# A helical minibinder for an MPN domain-containing protein

Target, an MPN domain-containing protein: MSEEVRREKMQCKLTQYVVKRDMKFMTVQESTGEKINSFRKVYELMKPEAAIDRECVWVLHLNSHLELIEKELVSMGDVSASIVHPREVFKKAILHSSSQIVVVHNHPSGDFLPSVEDKDVAKRLYKAGEIIGIPLADFMVISTKGFFSFANEGMLEQQ

Starting binder: VLSDEEALKYEKKAFARFLARLYKNIPEPVPGKKDPLADLLQKAIKEMASAKTSESFEKFFDDFLDDFLDLIEQ

Predicted structure:
């Protein structure tokens, strides 16, 4: 069974879990695994994606127990075109009833310092998340050489 | 695989939970003042109620999010 097919089966299972939780509230039946409660755990999870030879943006959808509901690819493009709109991020977060989200963006160049565009997107997503009630817990830039966590660097709320 | 009817019910429930959460996070309307956000939300409730297919719901939802996000970024 291919990795892509296995991933698709896991997404389907997590979607059914989210619906079941919303209908029955509070019961986490399908996800007894790892809590995503630190930027190091995010990097461990997303490290394979750092090697992708294109600018990608991922959203990690988390439940109230910090367990992963879904890893969503929201953008794939070249270096100059990768701008994530808050609408696309929060559309699925609302439909999944996510408690919070983490955004992860890779730099194929190997540089992991955030660009001006990365900082602007993080600011917009943070503000929108506070109003929507689905907070942006972190924005991370990753590469094969390392990572930058906005939350760890104290840059998430200073916008 | 969800039917169109099942998908629509799921989407409406998710939107209703979002509205409940949102109302906790926004200020109450001031009587006698224009409140574009309150107007948008009232319109959204009506459009959600009248959506008969998942396709029409998703078009409404995209339009709503565009308007909502534009409004809160002012």
């Amino acid at each position: 069974m291919s990795e892509e097919v296995r991933r698709e089966k896991m997404q389907c299972k997590l979607t059914q879990y989210v619906v079941k939780r919303d209908m029955k509230f509070m019961t986490v039946q399908e996800s007894t695994g790892e809590k995503i409660n630190s930027f190091r755990k995010v990097y461990e999870l997303m490290k394979p994606e750092a090697a992708i030879d294109r600018e990608c943006v991922w959203v990690l959808h988390l439940n109230s127990h910090l367990e992963l509901i879904e890893k969503e690819l929201v953008s794939m493009g070249d270096v100059s075109a990768s701008i994530v709109h808050p609408r696309e991020v929060f559309k699925k977060a609302i439909l999944h009833s996510s408690s919070q989200i983490v955004v992860v963006h890779n730099h194929p160049s190997g540089d992991f310092l955030p660009s001006v565009e990365d900082k602007d997107v993080a600011k917009r997503l943070y503000k929108a998340g506070e109003i929507i009630g689905i907070p942006l817990a972190d924005f991370m830039v990753i590469s094969t050489k390392g990572f930058f966590s906005f939350a760890n660097e104290g840059m998430l709320e200073q916008q | 695989v969800l039917s169109d009817e099942e998908a629509l019910k799921y989407e409406k429930k998710a939107f209703a939970r979002f509205l409940a959460r949102l109302y906790k996070n926004i200020p109450e309307p001031v009587p006698g003042k224009k409140d574009p956000l309150a107007d948008l939300l009232q319109k959204a409730i009506k459009e959600m109620a009248s959506a008969k297919t998942s396709e029409s719901f998703e078009k409404f939802f995209d339009d709503f999010l565009d308007d909502f996000l534009d409004l809160i970024e002012q």

The site centers on a helical stretch of the target carrying Pro86, Arg87, Lys91, Ile94 and Leu95, with Arg124, Ile131 and Ile132 on a second stretch. The binder meets it with helices 1 and 3. All structures and outcomes here are computed, so every statement about binding is a prediction rather than a measurement.

Changes always name binder residues. Each candidate is built on the running best, initially the starting binder, and compared with it.

## Helix 3 and the basic residues

The first candidate combines p.Asp66Ala and p.Phe68Trp. Asp66 forms a salt bridge with target Arg87, and Phe68 rests on target Ile132. Basically, the pair pushes predicted binding far downward. The binder can no longer be placed reliably. Losing the charge pair or fitting a larger ring could each be responsible.

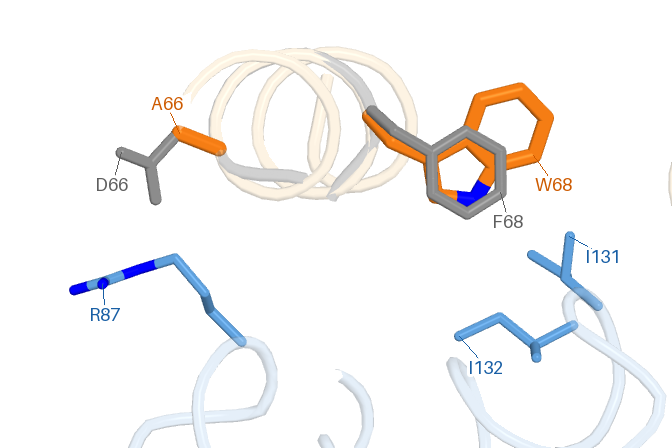
Close-up of p.Phe68Trp and p.Asp66Ala laid onto the earlier pose by target Arg87, Ile131 and Ile132, with old side chains gray, new ones orange and target residues blue. Dashes in these pictures mark polar contacts in a single prediction; the discussion ignores those that don't recur across predictions.

Next come p.Asn25Val and p.Asp62Leu. Asn25 grazes target residues 130 to 133, while Asp62 pairs with target Lys91. Predicted binding after these changes: reduced. The pose shifts, Val25 finds no lasting partner, and Leu62 lies against Lys91. Leucine cannot balance that charge, which may explain the drop.

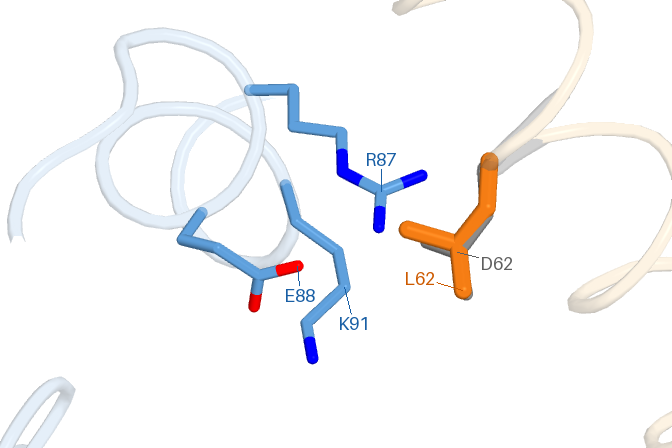
Close-up of p.Asp62Leu with target Arg87, Glu88 and Lys91.

Another candidate joins p.Ile26Tyr, at a loop residue that brushes target Ile131, with p.Asp62Gln, at the Lys91 salt bridge. Our model suggests that they severely hinder recognition of the target. No dependable pose emerges. Glutamine is polar but uncharged, a possible cause, though the tyrosine may also contribute.

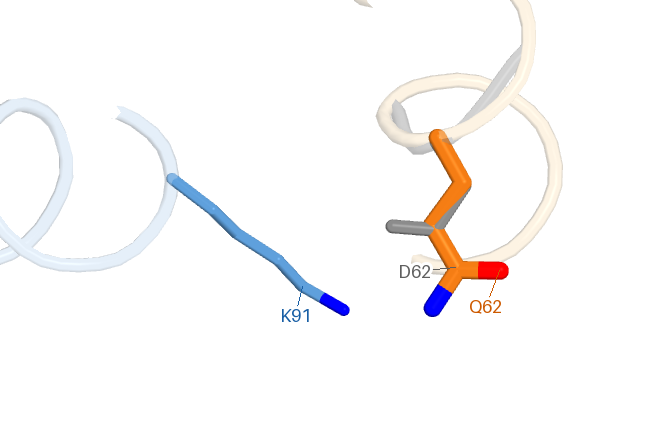
Close-up of p.Asp62Gln laid onto the earlier pose by target Lys91.

## The face around target Leu95 and Ile132

The change p.Tyr10Phe removes the hydroxyl from a residue that hydrogen-bonds to the backbone of target Leu95. Predicted affinity stays about the same. The pose shifts and Phe10 settles on target Met26, so the bond seems dispensable, or the new packing offsets it.

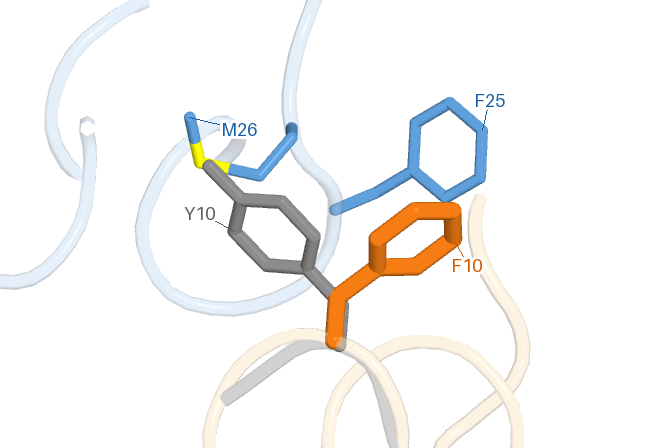
Close-up of p.Tyr10Phe with target Phe25 and Met26.

In the candidate with p.Ala7Lys and p.Ala14Asn, the former alanine has no stable target contact and the latter sits on target Leu95. Taken together, the changes appear to favor predicted binding, and both enter the running best. In a shifted pose, Asn14 hydrogen-bonds to the Leu95 backbone and touches target Ser97, while binder Tyr10 moves to target Phe25 and His96. An amide suits exposed backbone, and Lys7 stays clear of the target, so Asn14 is the likelier contributor, though it is not tested alone.

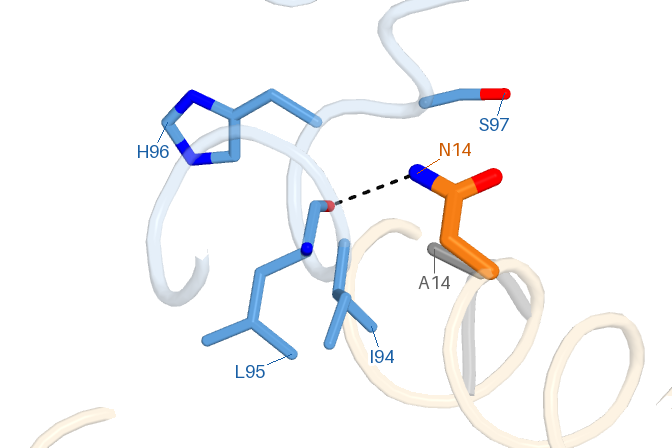
Close-up of p.Ala14Asn with target Ile94, Leu95, His96 and Ser97.

The changes p.Phe15Glu and p.Phe68Gln replace rings that only skim the target, at Ile94 and Leu95 and at Ile131 and Ile132 respectively. Basically, they send predicted binding sharply downward. The complex has no reliable pose. Such light contacts hardly explain this, but the rings may support the binder's own core.

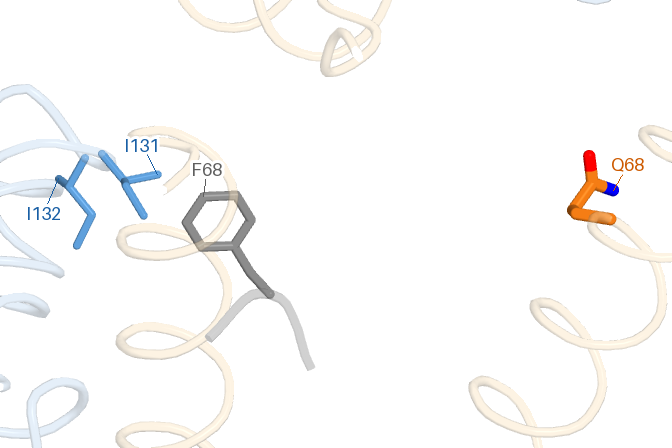
Close-up of p.Phe68Gln laid onto the earlier pose by target Ile131 and Ile132.

## Target Lys91 and the N-terminal flank

One candidate pairs p.Asp62Ala, at the salt bridge to target Lys91, with p.Leu69Phe, at a leucine lying on target Pro86 and Arg87. Predicted binding after both: essentially unchanged. Ala62 loses touch with the target, while Phe69 keeps the leucine's partners and adds target His85. The wider ring may compensate for the missing charge.

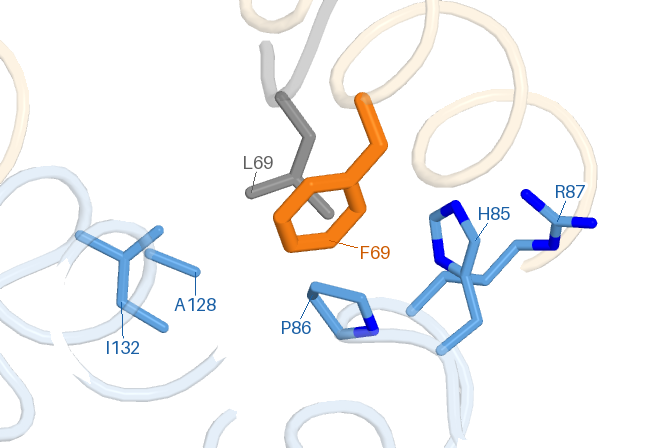
Close-up of p.Leu69Phe with target His85, Pro86, Arg87, Ala128 and Ile132.

The next combines p.Ile45Leu and p.Asp62Phe. Ile45, on helix 2, touches Met10 and Leu14 near the target's N terminus, and Asp62 pairs with target Lys91. Our model suggests that the combination hinders recognition. Leu45 adds target Lys13, and Phe62 spreads over target Arg87, Glu88 and Lys91. Binder Glu58 also leaves Lys91, so extra packing here seems a poor substitute for charge.

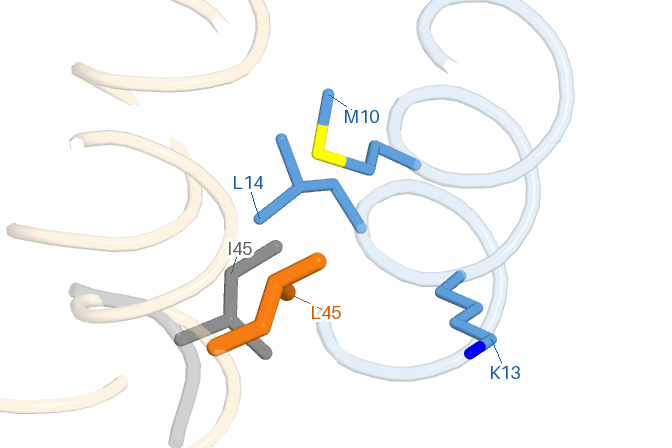
Close-up of p.Ile45Leu with target Met10, Lys13 and Leu14.

Also on helix 2 are p.Leu41Glu and p.Met48Glu. Leu41 grazes target Met10, and Met48 leans on target Tyr17. Predicted affinity falls steeply. Neither glutamate holds on to the target, and binder Tyr23, Ile26 and Pro27 lose contacts on the same flank. Charges at these nonpolar positions may disturb the flank or the binder's fold.

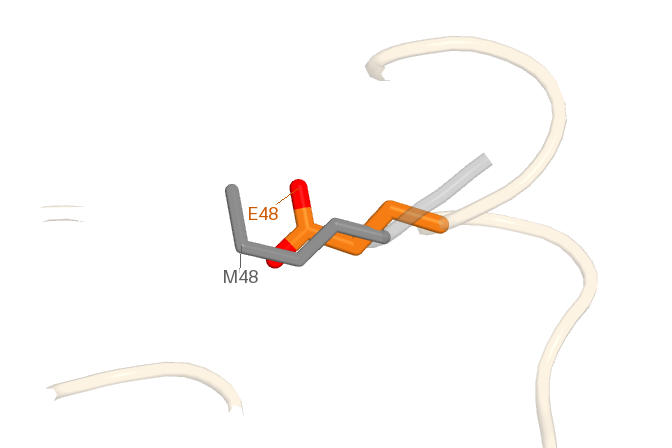
Close-up of p.Met48Glu, with no target residue near enough to draw.

A further candidate carries p.Lys9Pro, p.Leu19Met and p.Lys33Ser, whose original residues touch target Met23, Leu14 and, faintly, Glu3. Taken as a set, they appear to disfavor predicted binding. Pro9 meets target Phe25, Met19 stays on Leu14, and Ser33 loses contact. Proline may strain helix 1, and binder Glu28 now sits near the like charge of target Glu4.

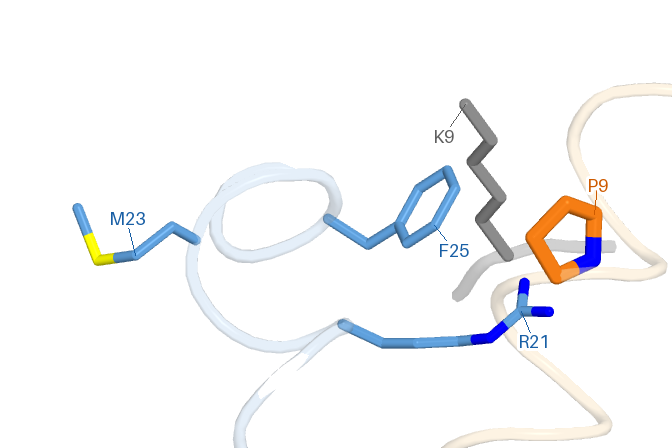
Close-up of p.Lys9Pro with target Arg21, Met23 and Phe25.

Then p.Asp62Ala is made alone, at the residue that packs and pairs with target Lys91. Basically, it drives predicted binding far downward. Ala62 has no lasting contact, and binder Glu58 and Phe57 come off target Lys91 and Leu95. The aspartate seems to anchor this part of helix 3, which supports the idea that Phe69 compensates in the earlier pair.

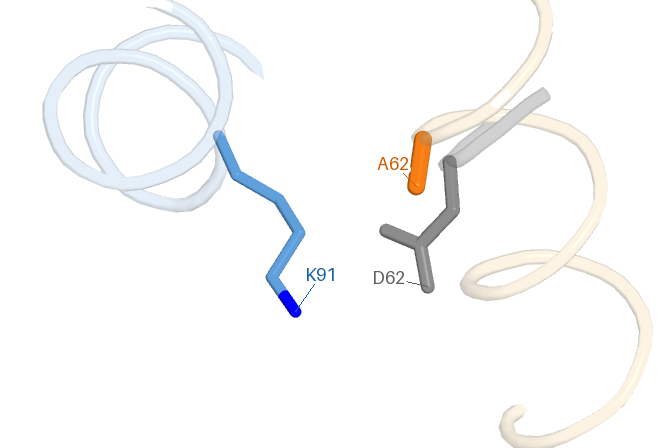
Close-up of p.Asp62Ala with target Lys91.

## The isoleucine patch and the interface margins

The change p.Phe18Trp enlarges a ring that lies on target Ile94 and Ile132. Predicted binding after this change: improved, and Trp18 joins the running best. It keeps both contacts and adds a hydrogen bond to the Ile132 backbone. The likely reason is that indole offers both a nonpolar face and an NH donor, which phenylalanine lacks.

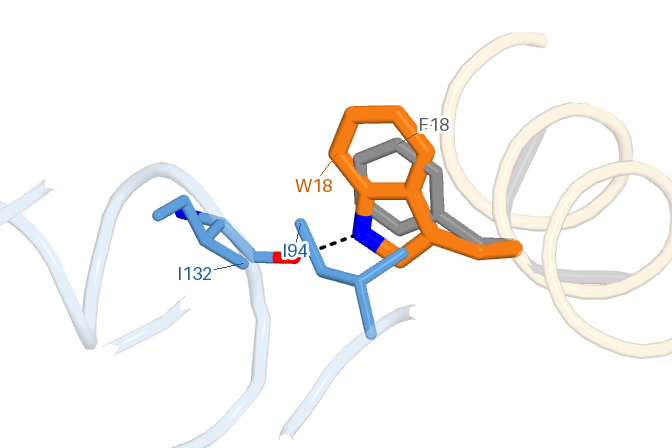
Close-up of p.Phe18Trp with target Ile94 and Ile132.

The following candidate has p.Glu28Ile, p.Met48Trp and p.Glu58Trp. Glu28 brushes target Arg7, Met48 contacts target Tyr17, and Glu58 forms a salt bridge with target Lys91. Our model suggests that the trio weakens recognition. Ile28 rests on Arg7, Trp48 adds target Leu14, and Trp58 covers target Lys91, Lys92 and Leu95. That packing may not repay the lost salt bridge and binder Glu11's lost hydrogen bond to target His96.

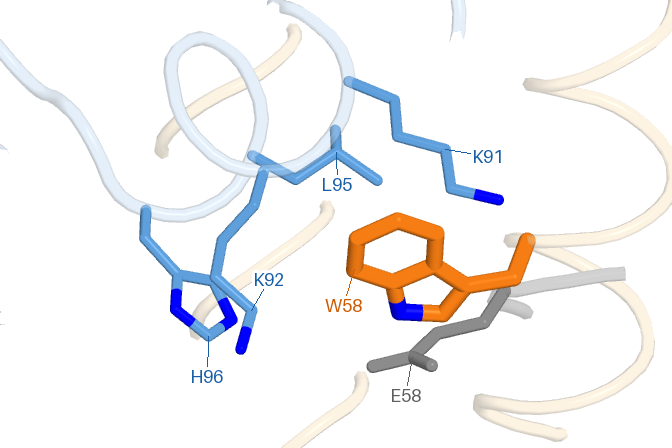
Close-up of p.Glu58Trp with target Lys91, Lys92, Leu95 and His96.

Next are p.Tyr23Phe, p.Leu37Met and p.Phe61Ala. Tyr23 lies on target Arg7, Met10 and Gln11, Leu37 has no regular partner, and Phe61 spans target Lys91, Ile94 and Leu95. Predicted affinity goes down. Phe23 adds target Leu14 and Met37 grazes Arg7, but Ala61 no longer reaches Ile94. Binder Glu11 and Glu58 also lose their polar bonds. Removing the central ring is a plausible cause, though it is not isolated.

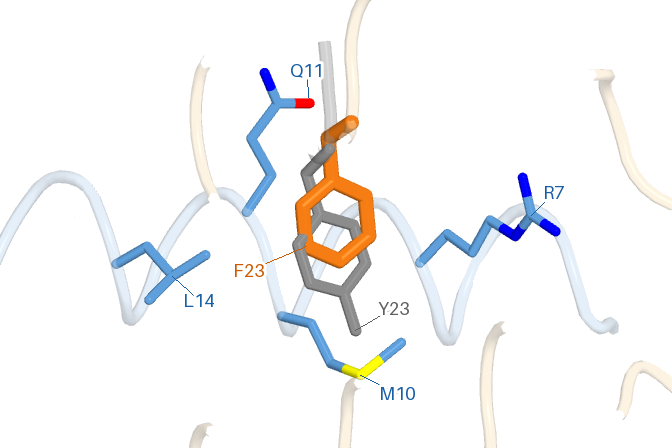
Close-up of p.Tyr23Phe with target Arg7, Met10, Gln11 and Leu14.

Another candidate brings together p.Val1Ser, p.Lys24Ser and p.Ile26Gln. Val1 is free of the target, Lys24 skims target Gln11, and Ile26 rests on target Arg7. Taken together, they appear to favor predicted binding, and all three pass into the running best. None of the new residues keeps a target contact. Binder Glu11 gains packing on target His96, and binder Asp35 no longer sits near the like charge of target Glu3. These indirect effects may help, but the contacts leave the gain largely unexplained.

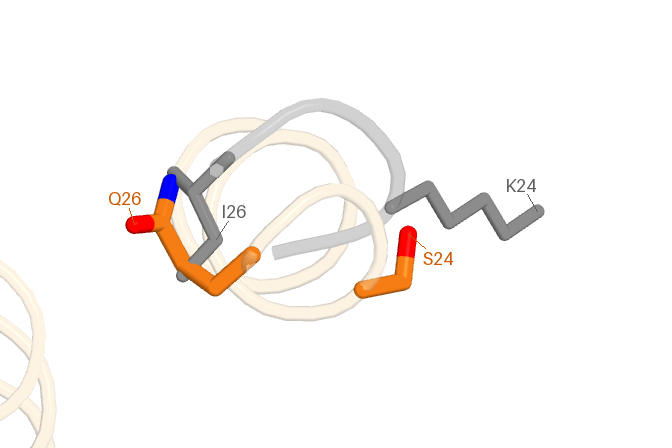
Close-up of p.Ile26Gln and p.Lys24Ser, with no target residue near enough to draw.

## Polar contacts and the binder's N terminus

On this background, p.Asp62Ala again replaces the partner of target Lys91. Basically, it pushes predicted binding a long way down. Ala62 only brushes target Arg87 and Glu88, and binder Glu58 loses its own bridge to Lys91, despite wider packing by binder Leu65. The two acids seem to hold the lysine jointly.

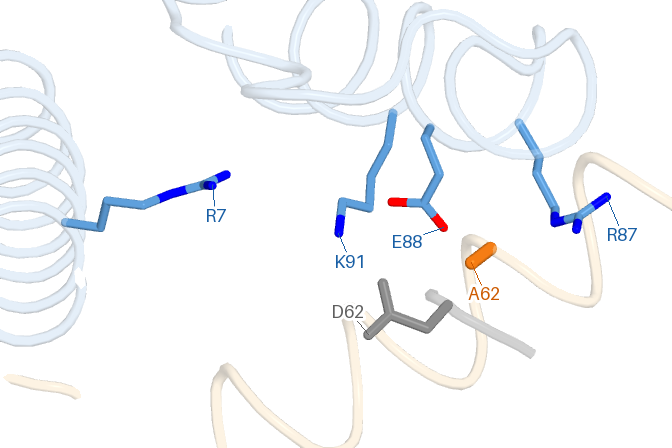
Close-up of p.Asp62Ala with target Arg7, Arg87, Glu88 and Lys91.

The same p.Asp62Ala then accompanies p.Glu11Tyr and p.Ala16Gly. Glu11 touches target Leu95 and hydrogen-bonds to target His96, while Ala16 has no settled partner. Predicted binding after the three: reduced. Tyr11 keeps only Leu95, Gly16 grazes target Leu14, Tyr17 and Val18, and both bridges to Lys91 disappear. The drop is smaller than with Ala62 alone, so the other changes cannot readily be blamed.

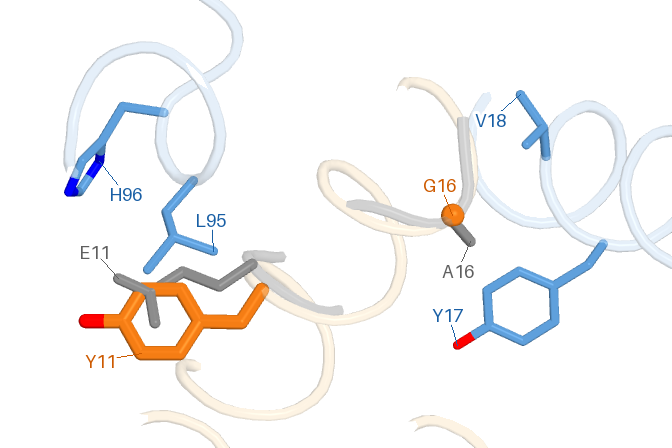
Close-up of p.Glu11Tyr and p.Ala16Gly with target Tyr17, Val18, Leu95 and His96.

The change p.Leu2Met alters a loop residue with no consistent target contact. Our model suggests that it has little effect on recognition. The pose shifts, but Met2 also stays off the target, which probably explains the indifference.

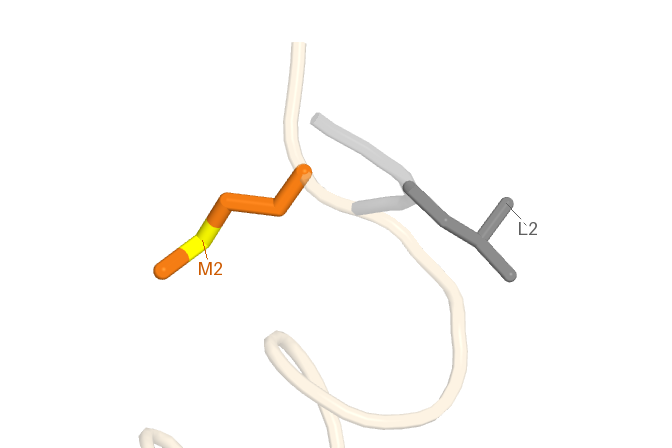
Close-up of p.Leu2Met, with no target residue near enough to draw.

## The whole interface

The best design overall carries p.Val1Ser, p.Ala7Lys, p.Ala14Asn, p.Phe18Trp, p.Lys24Ser and p.Ile26Gln. Its predicted binding is far better than the starting binder's, and its interface is modelled with confidence.

Final binder: SLSDEEKLKYEKKNFARWLARLYSNQPEPVPGKKDPLADLLQKAIKEMASAKTSESFEKFFDDFLDDFLDLIEQ

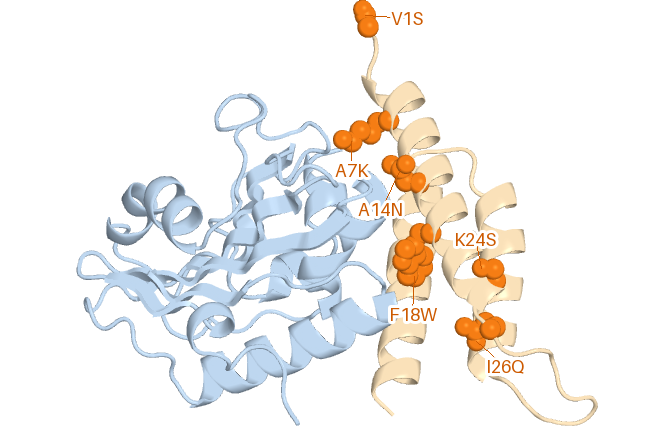
The final complex, with the target pale blue, the binder pale orange and side chains that differ from the start as orange spheres.

The predictions favor a nonpolar center bordered by acids. On binder helix 3, Phe57, Phe61, Leu65, Leu69 and Ile72 cover a strip that includes target Pro86, Ile94, Leu95 and Ile131. Binder Glu58 and Asp62 pair with target Lys91, Asp66 with target Arg87, and Glu73 with target Arg124. The evidence for an acid is clearest at position 62.

On helix 1, they favor side chains that both pack and hydrogen-bond: Trp18 at target Ile94 and Ile132 and, less directly tested, Asn14 at target Leu95 and Ser97 and Glu11 at target His96. Binder position 10 accepts either tyrosine or phenylalanine in the starting design.

Above all, the predictions argue against removing the charge at binder position 62. On the evidence of combined changes only, they also discourage replacing Glu58 or Asp66, shrinking Phe61, putting proline in helix 1, and placing polar or charged residues at binder positions 15, 41, 48 and 68.